# Fitting a minibinder to a DNA repair protein

How do you grip a surface where greasy side chains sit among charged residues and exposed backbone? A binder has to cover the nonpolar patches while offering partners to any polar groups it takes away from water. That is the problem posed by this site on a bacterial methylated-DNA--protein-cysteine methyltransferase.

Target sequence: MAKTVTRTIQTGGEKYSLETRLGRLSLVFSLRGLRRLLIYPDADNISTGGPEPPHVWQAEVVQALRNYFAGRAHNFDHLKLDLKGTPFQLRVWAALRMIPFGTTVSYGELGRNLGLPKGARAVGGALRANPLPIIIPCHRVVSADGSLGGFSAGLQVKHWLLEHEQGFKDAAI

The starting design, a helical minibinder of 76 residues: MDADAEEFLEEFGDDPEMMRFLIRLWLRQFLRRGYDISTPENRERFRREIRELRRRWEKIYRESGSEELRQDLRRR

Predicted structure:
């Protein structure tokens, strides 16, 4: 029996916790949208609390993430995001959002299609700076030989996300 | 009969290379889901997905300011 429990923390209108099979996600909202997503891996931590987020657009973020972890149809494109970054970072993140669920690309492929044929290091820097992992799917970028490369929340999390997506053939994004 | 990204590439003004790349990724995923692209029904299904991909790209592109940056790069 699954023991996944959704936890809600609404502190001062900006912070919310979501429990998932991966562990706890911390969501930081600004007035303009979701600003940060932090991953705290913990398969055994189950707790619940607080009311639903007070705004519909915040609840939409939570529901889209719940659908992602359930392997159900989900759509991150309509979510209200508050992205801040350099023009280069924003361009890389935009391209990442277009990589389909269950698909990977190499750092080199991504760099070439962004017009940076030798930019794999710069692409890697933008991936590390990603404020919204999962929603901006930097975990879908791997080395050309199929090895994982890097991931800010740790390679175990990256591996988990990739295996999760391989288990569901019909989930859209 | 094989499918090619060029068949699904519509008038994507500024960045046909990026759109070819994205269509290839989405075709790979479409095939991985078990759809036979050779049938007219599934070609139409994939065209609907590519139309949605275009809407997604345009939305994300405008929100990121990428059009202004790409236009600036073209002037060089």
């Amino acid at each position: 029996m699954a023991k996944t429990v959704t936890r809600t923390i609404q502190t001062g209108g900006e912070k919310y916790s979501l429990e998932t099979r991966l562990g706890r996600l911390s969501l930081v909202f600004s007035l303009r949208g979701l600003r940060r997503l932090l991953i705290y891996p913990d398969a055994d931590n189950i707790s619940t609390g607080g009311p639903e987020p007070p705004h519909v657009w915040q609840a939409e973020v939570v529901q889209a993430l719940r659908n992602y972890f359930a392997g159900r149809a989900h759509n991150f494109d309509h979510l209200k995001l508050d992205l801040k970054g350099t023009p280069f970072q924003l361009r890389v993140w935009a391209a990442l959002r277009m990589i389909p669920f269950g698909t990977t690309v190499s750092y080199g492929e991504l760099g070439r299609n962004l017009g940076l044929p030798k930019g794999a290091r710069a692409v890697g820097g933008a991936l590390r700076a990603n404020p919204l992992p999962i929603i901006i799917p930097c975990h879908r970028v791997v080395s050309a030989d199929g090895s994982l490369g890097g991931f800010s929340a740790g390679l175990q999390v990256k591996h988990w996300l990739l295996e999760h997506e391989q288990g569901f053939k019909d989930a859209a994004i | 009969m094989d499918a090619d990204a060029e068949e699904f590439l519509e008038e994507f003004g500024d960045d046909p290379e990026m759109m070819r790349f994205l269509i290839r990724l989405w075709l790979r995923q479409f095939l991985r889901r078990g759809y036979d692209i050779s049938t007219p029904e599934n070609r139409e299904r994939f065209r609907r997905e590519i139309r949605e991909l275009r809407r997604r790209w345009e939305k994300i592109y405008r929100e990121s300011g990428s059009e202004e940056l790409r236009q600036d790069l073209r002037r060089r």

All structures and outcomes here are computed predictions, so real binding may differ. Each variant is built on the current lead, the best design so far, and its mutations carry forward only if it takes over.

## 1. Position 29

What is the expected effect of Q to V at position 29?

Result: Binding is likely comparable, so the starting design stays.

Glutamine in the binder's second helix rests against target P100. Valine keeps that contact and also reaches target T103, without any evident benefit.

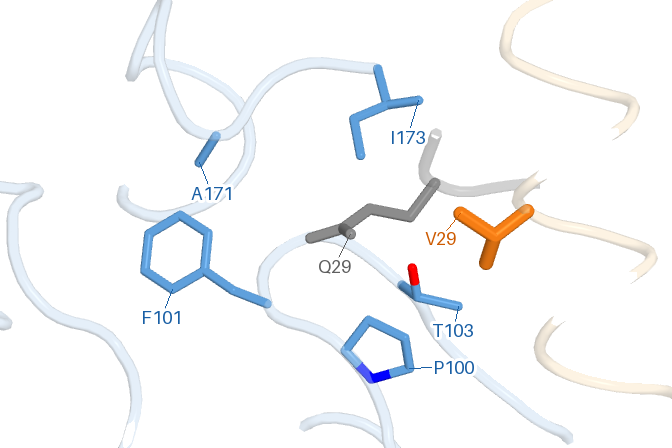
Q to V at position 29, with the old side chain gray, the new one orange, and target residues including P100 and T103 blue. Dashes in these pictures mark polar contacts in a single prediction; the text goes by what most predictions agree on, which may be fewer bonds.

## 2. Positions 21, 22 and 33

Is the design better, worse or the same with F to A at position 21, L to F at position 22 and R to Q at position 33?

Result: Worse, by prediction.

Alanine keeps the old ring's contact with target N113 but gives up V105 and E109. Binder F22 adds target A95 alongside M98, position 33 stays peripheral, and the binder shifts. Lost packing or added bulk could be responsible.

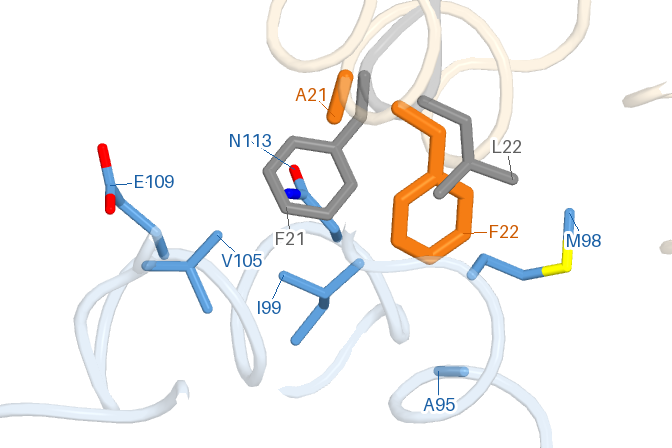
F to A at position 21 and L to F at position 22, near target M98, V105 and N113.

## 3. Positions 6, 17 and 21

E to R at position 6, E to R at position 17 and F to W at position 21 make a better binder: agree or disagree?

Result: Agree, predicted binding improves. This becomes the current lead.

Tryptophan's larger ring keeps the old contacts, adds target L110 and hydrogen-bonds to target E109, which phenylalanine cannot do. Binder R17 bonds to the backbone of target R112, while binder R6 has no lasting contact. The individual contributions are unresolved.

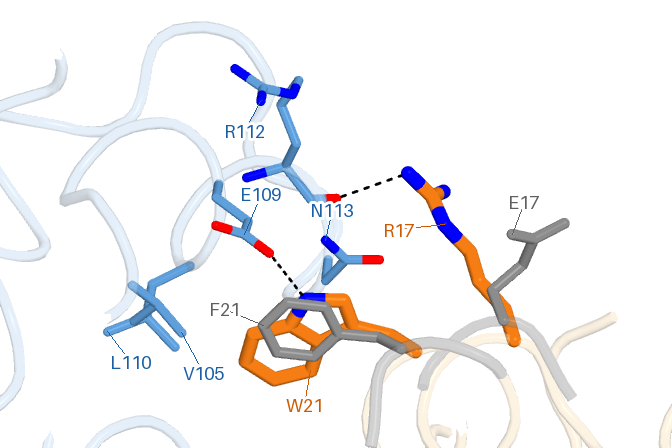
F to W at position 21 and E to R at position 17, near target E109, L110 and R112.

## 4. Positions 22, 29 and 63

Should we prioritize L to R at position 22, Q to M at position 29 and E to A at position 63?

Result: No, expected binding falls sharply.

No reliable bound arrangement emerges, so the new contacts are unknown. Binder L22 normally lies against target M98, and putting a charge on that nonpolar patch is a plausible cause.

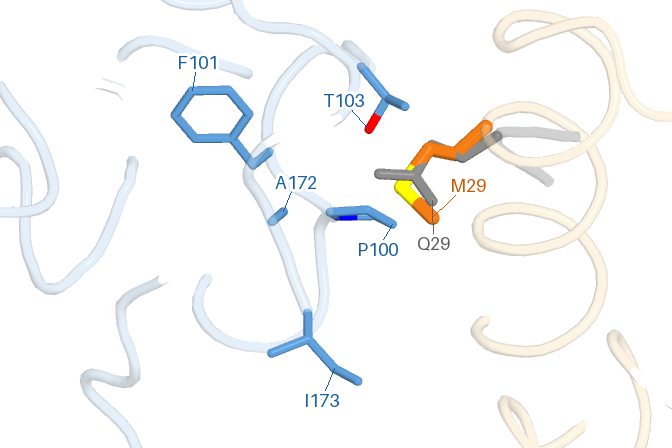
Q to M at position 29, with target P100, F101 and T103.

## 5. Positions 26, 69 and 75

What should we expect from W to Y at position 26, L to V at position 69 and R to P at position 75?

Result: Binding is likely comparable, and the current lead stays.

Tyrosine preserves tryptophan's hydrogen bond to the target's M98 backbone and its packing against P100, though it misses I173. The shorter binder V69 loses target R91, and position 75 has no stable contact either way.

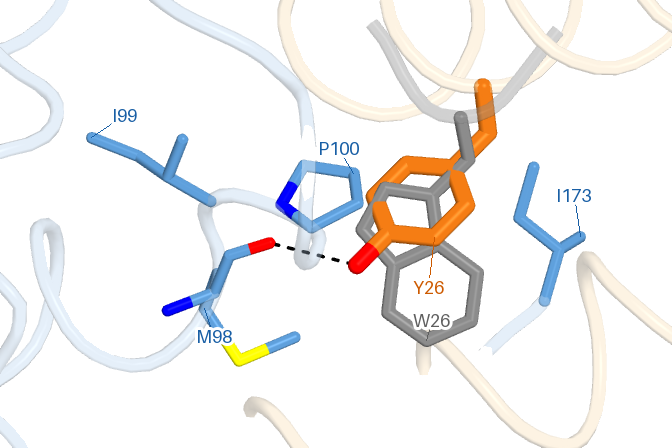
W to Y at position 26, beside target M98, P100 and I173.

## 6. Positions 21, 33 and 49

Is binding better, worse or the same with W to F at position 21, R to P at position 33 and E to Q at position 49?

Result: Predicted to be about the same, so nothing carries forward.

Restoring phenylalanine removes the contact with target L110 and the hydrogen bond to E109. The other new residues stay clear of the target. Either aromatic ring appears workable, which cautions against crediting tryptophan alone for variant 3.

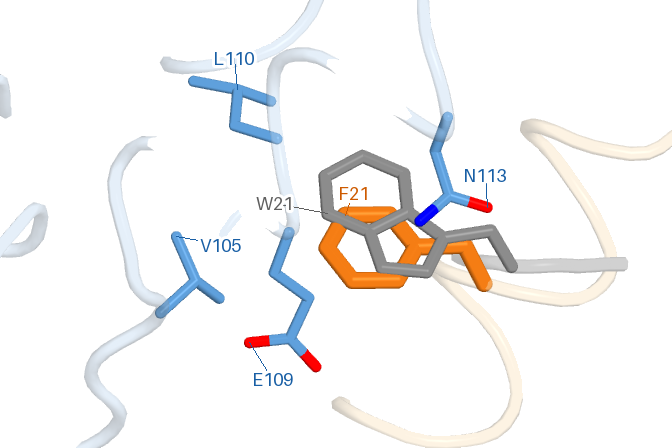
W to F at position 21, beside target V105, E109, L110 and N113.

## 7. Positions 25, 52 and 63

L to F at position 25, E to Y at position 52 and E to W at position 63 improve binding: agree or disagree?

Result: Disagree, modelled binding is far worse.

Binder F25 keeps target V105 but loses P100. The binder moves, breaking hydrogen bonds to the backbone of target M98 and T104. Binder Y52 gains a bond to target N75, while binder W63 finds no partner. The ring at position 25 may fit poorly.

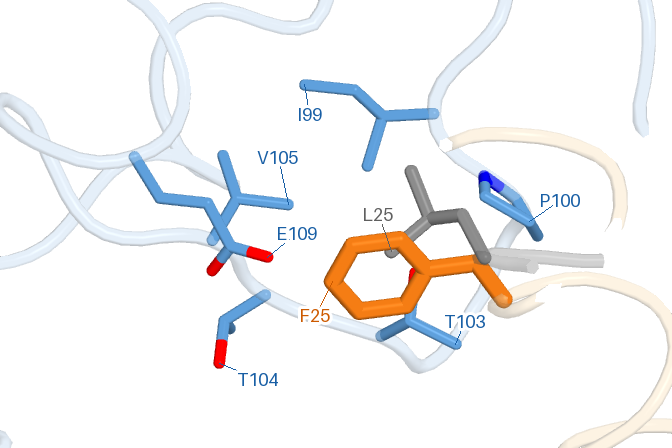
L to F at position 25, near target P100, T103 and V105.

## 8. Positions 33, 53 and 72

Does a variant with R to S at position 33, L to F at position 53 and D to E at position 72 deserve priority?

Result: No, predicted binding falls.

Although glutamate keeps the charge at position 72, the salt bridge to target R91 disappears, suggesting that length matters. Binder F53 still meets target M98, and binder S33 loses only glancing contacts. Binder R28 also loses its bond to target T104, and binder R32 approaches the similarly positive target K169.

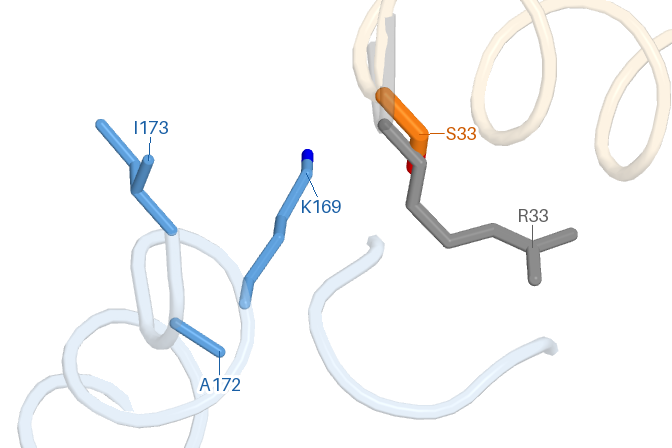
R to S at position 33, with target K169, A172 and I173.

## 9. Position 17

How should R to Q at position 17 affect binding?

Result: It likely improves, making this the current lead.

Surprisingly, glutamine gives up the hydrogen bond to target R112 and only brushes R112 and N113. Elsewhere, binder K59 trades packing against target H78 for a backbone bond to D77. Removing a positive charge near target R112 may help, but the contacts do not settle it.

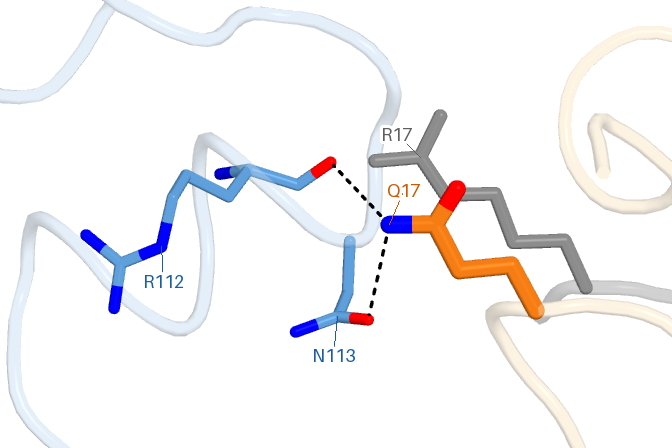
R to Q at position 17, beside target R112 and N113.

## 10. Positions 26, 29 and 68

Do W to Y at position 26, Q to V at position 29 and E to A at position 68 leave binding better, worse or the same?

Result: Far worse, according to the prediction.

The binder shifts, and positions 26 and 29 lose their hold on target M98, P100 and F101. Position 68 has no stable contact before or after. Y26 and V29 each appear in earlier neutral variants, so changing both neighbours may remove mutual support.

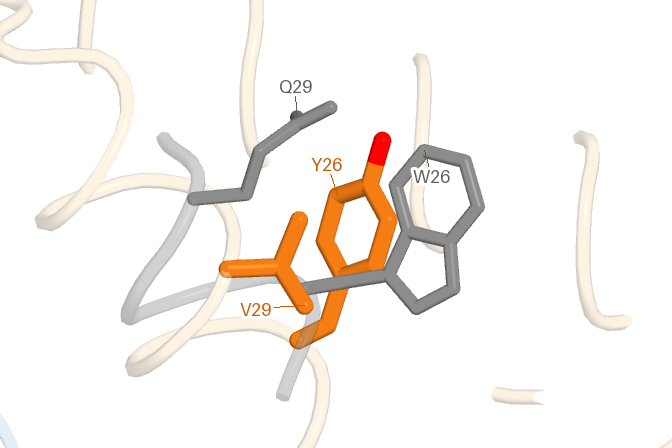
Q to V at position 29 and W to Y at position 26, with the old binder overlaid on the new pose.

## 11. Position 26

W to Y at position 26 alone makes a better binder: agree or disagree?

Result: Disagree, it is expected to bind worse.

Tyrosine again keeps the bond to target M98 and the contact with P100 while losing I173. Tryptophan's broader surface may be useful, though the neutral variant 5 suggests that its advantage depends on the surrounding sequence.

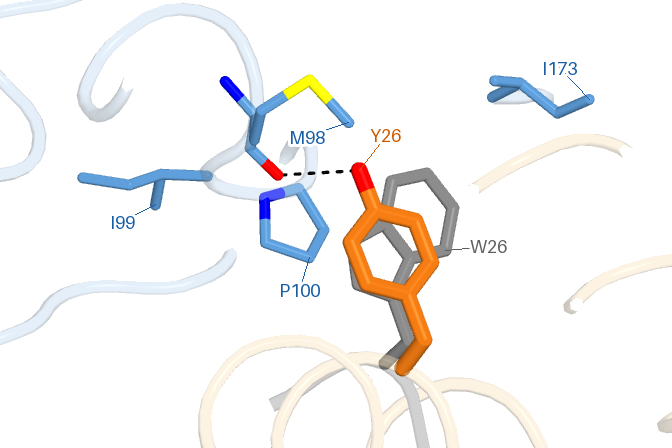
W to Y at position 26, with target M98, P100 and I173.

## 12. Positions 17, 26 and 59

Should we prioritize Q to N at position 17, W to M at position 26 and K to N at position 59?

Result: No, predicted binding drops steeply.

Methionine still touches target P100 but cannot donate a hydrogen bond to the M98 backbone. Binder N59 loses the backbone bond to target D77, and position 17 remains marginal. Losing these polar anchors plausibly explains the drop.

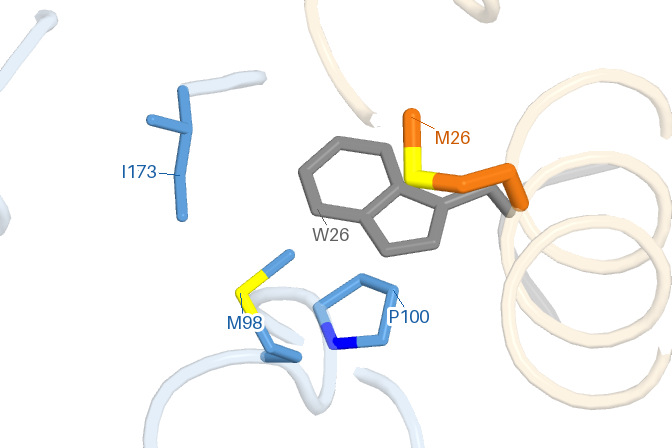
W to M at position 26, near target M98, P100 and I173.

## 13. Positions 29, 33 and 72

What is the expected outcome of Q to M at position 29, R to V at position 33 and D to N at position 72?

Result: Binding is likely impaired.

Binder M29 and V33 add packing against target K169, A172 and I173. However, methionine forfeits the backbone bond to target F101, and neutral asparagine loses the salt bridge to target R91. The extra packing apparently fails to compensate.

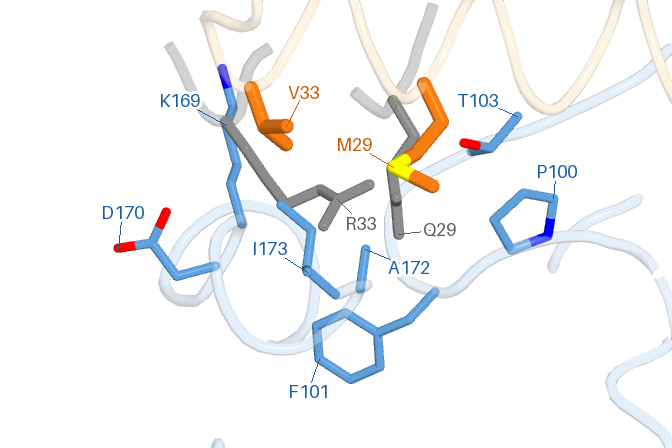
Q to M at position 29 and R to V at position 33, near target P100, F101 and K169.

## 14. Positions 18, 52 and 57

Is binding better, worse or the same with M to L at position 18, E to R at position 52 and W to M at position 57?

Result: Predicted to be better, so this becomes the current lead.

Leucine settles against target N113, which the old methionine only grazes. Binder M57 maintains contact with target M98 using a slimmer, more flexible side chain, and position 52 stays off the target. Improved fit is plausible, but no mutation can be singled out.

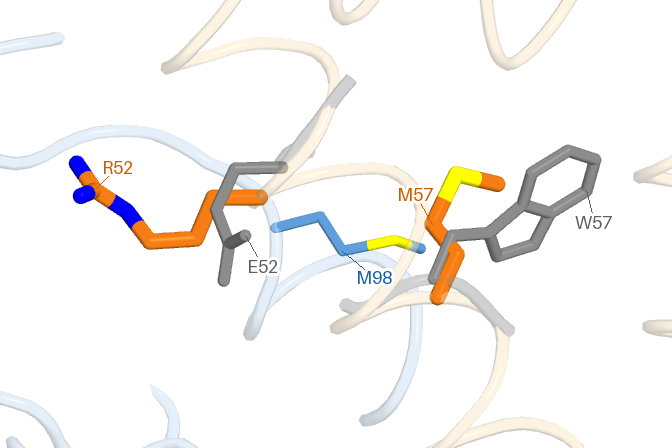
W to M at position 57 and E to R at position 52, with target M98.

## 15. Position 25

L to F at position 25 alone improves the binder: agree or disagree?

Result: Disagree, computed binding is far worse.

Leucine nestles among target P100, T103 and V105, whereas phenylalanine meets V105 and E109. Binder Q29 also loses its hold on target P100 and F101. The rigid ring seems too bulky here, which may also explain variant 7.

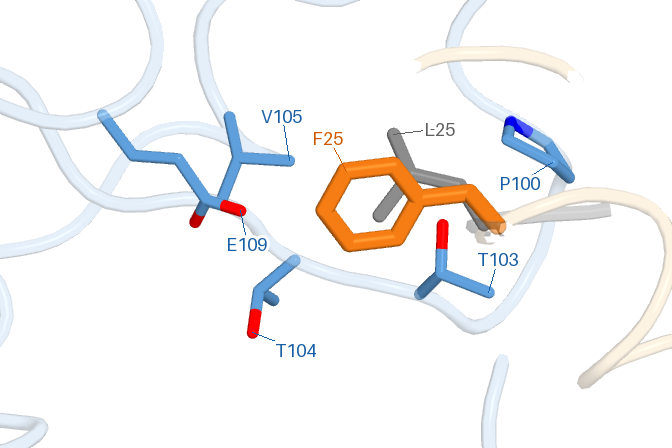
L to F at position 25, among target P100, T103, V105 and E109.

## What this target wants

Variant 14 is the best overall and is predicted to bind far better than the start. It carries R6, Q17, L18, W21, R52 and M57.

Final sequence: MDADAREFLEEFGDDPQLMRWLIRLWLRQFLRRGYDISTPENRERFRREIRRLRRRMEKIYRESGSEELRQDLRRR

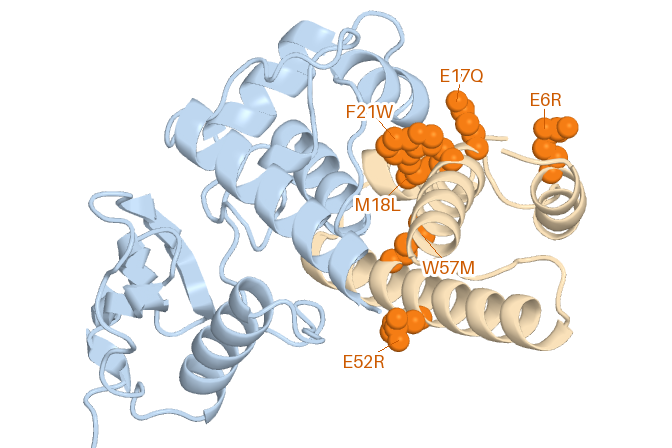
The final complex, with the target pale blue, the binder pale orange and side chains that differ from the start as orange spheres.

The predictions favor a nonpolar centre. Binder L22, L53 and M57 cover target M98, leucine at position 25 fits between target P100 and V105, and an aromatic ring at position 21 spans target V105 and N113.

They also favor well-placed polar groups. Binder W26, R28, Q29 and R32 hydrogen-bond to the target's backbone, although valine alone is tolerated at position 29 in the starting design. Binder R56, E63 and D72 pair with target D77, R97 and R91 respectively, and glutamine is preferred to arginine at position 17.

The clearest things to avoid are phenylalanine at position 25 and, less severely, tyrosine at position 26. Combined mutations also argue against a charge at position 22, alanine at 21, losing the hydrogen-bond donor at 26, changing 26 and 29 together, or replacing the binder's D72.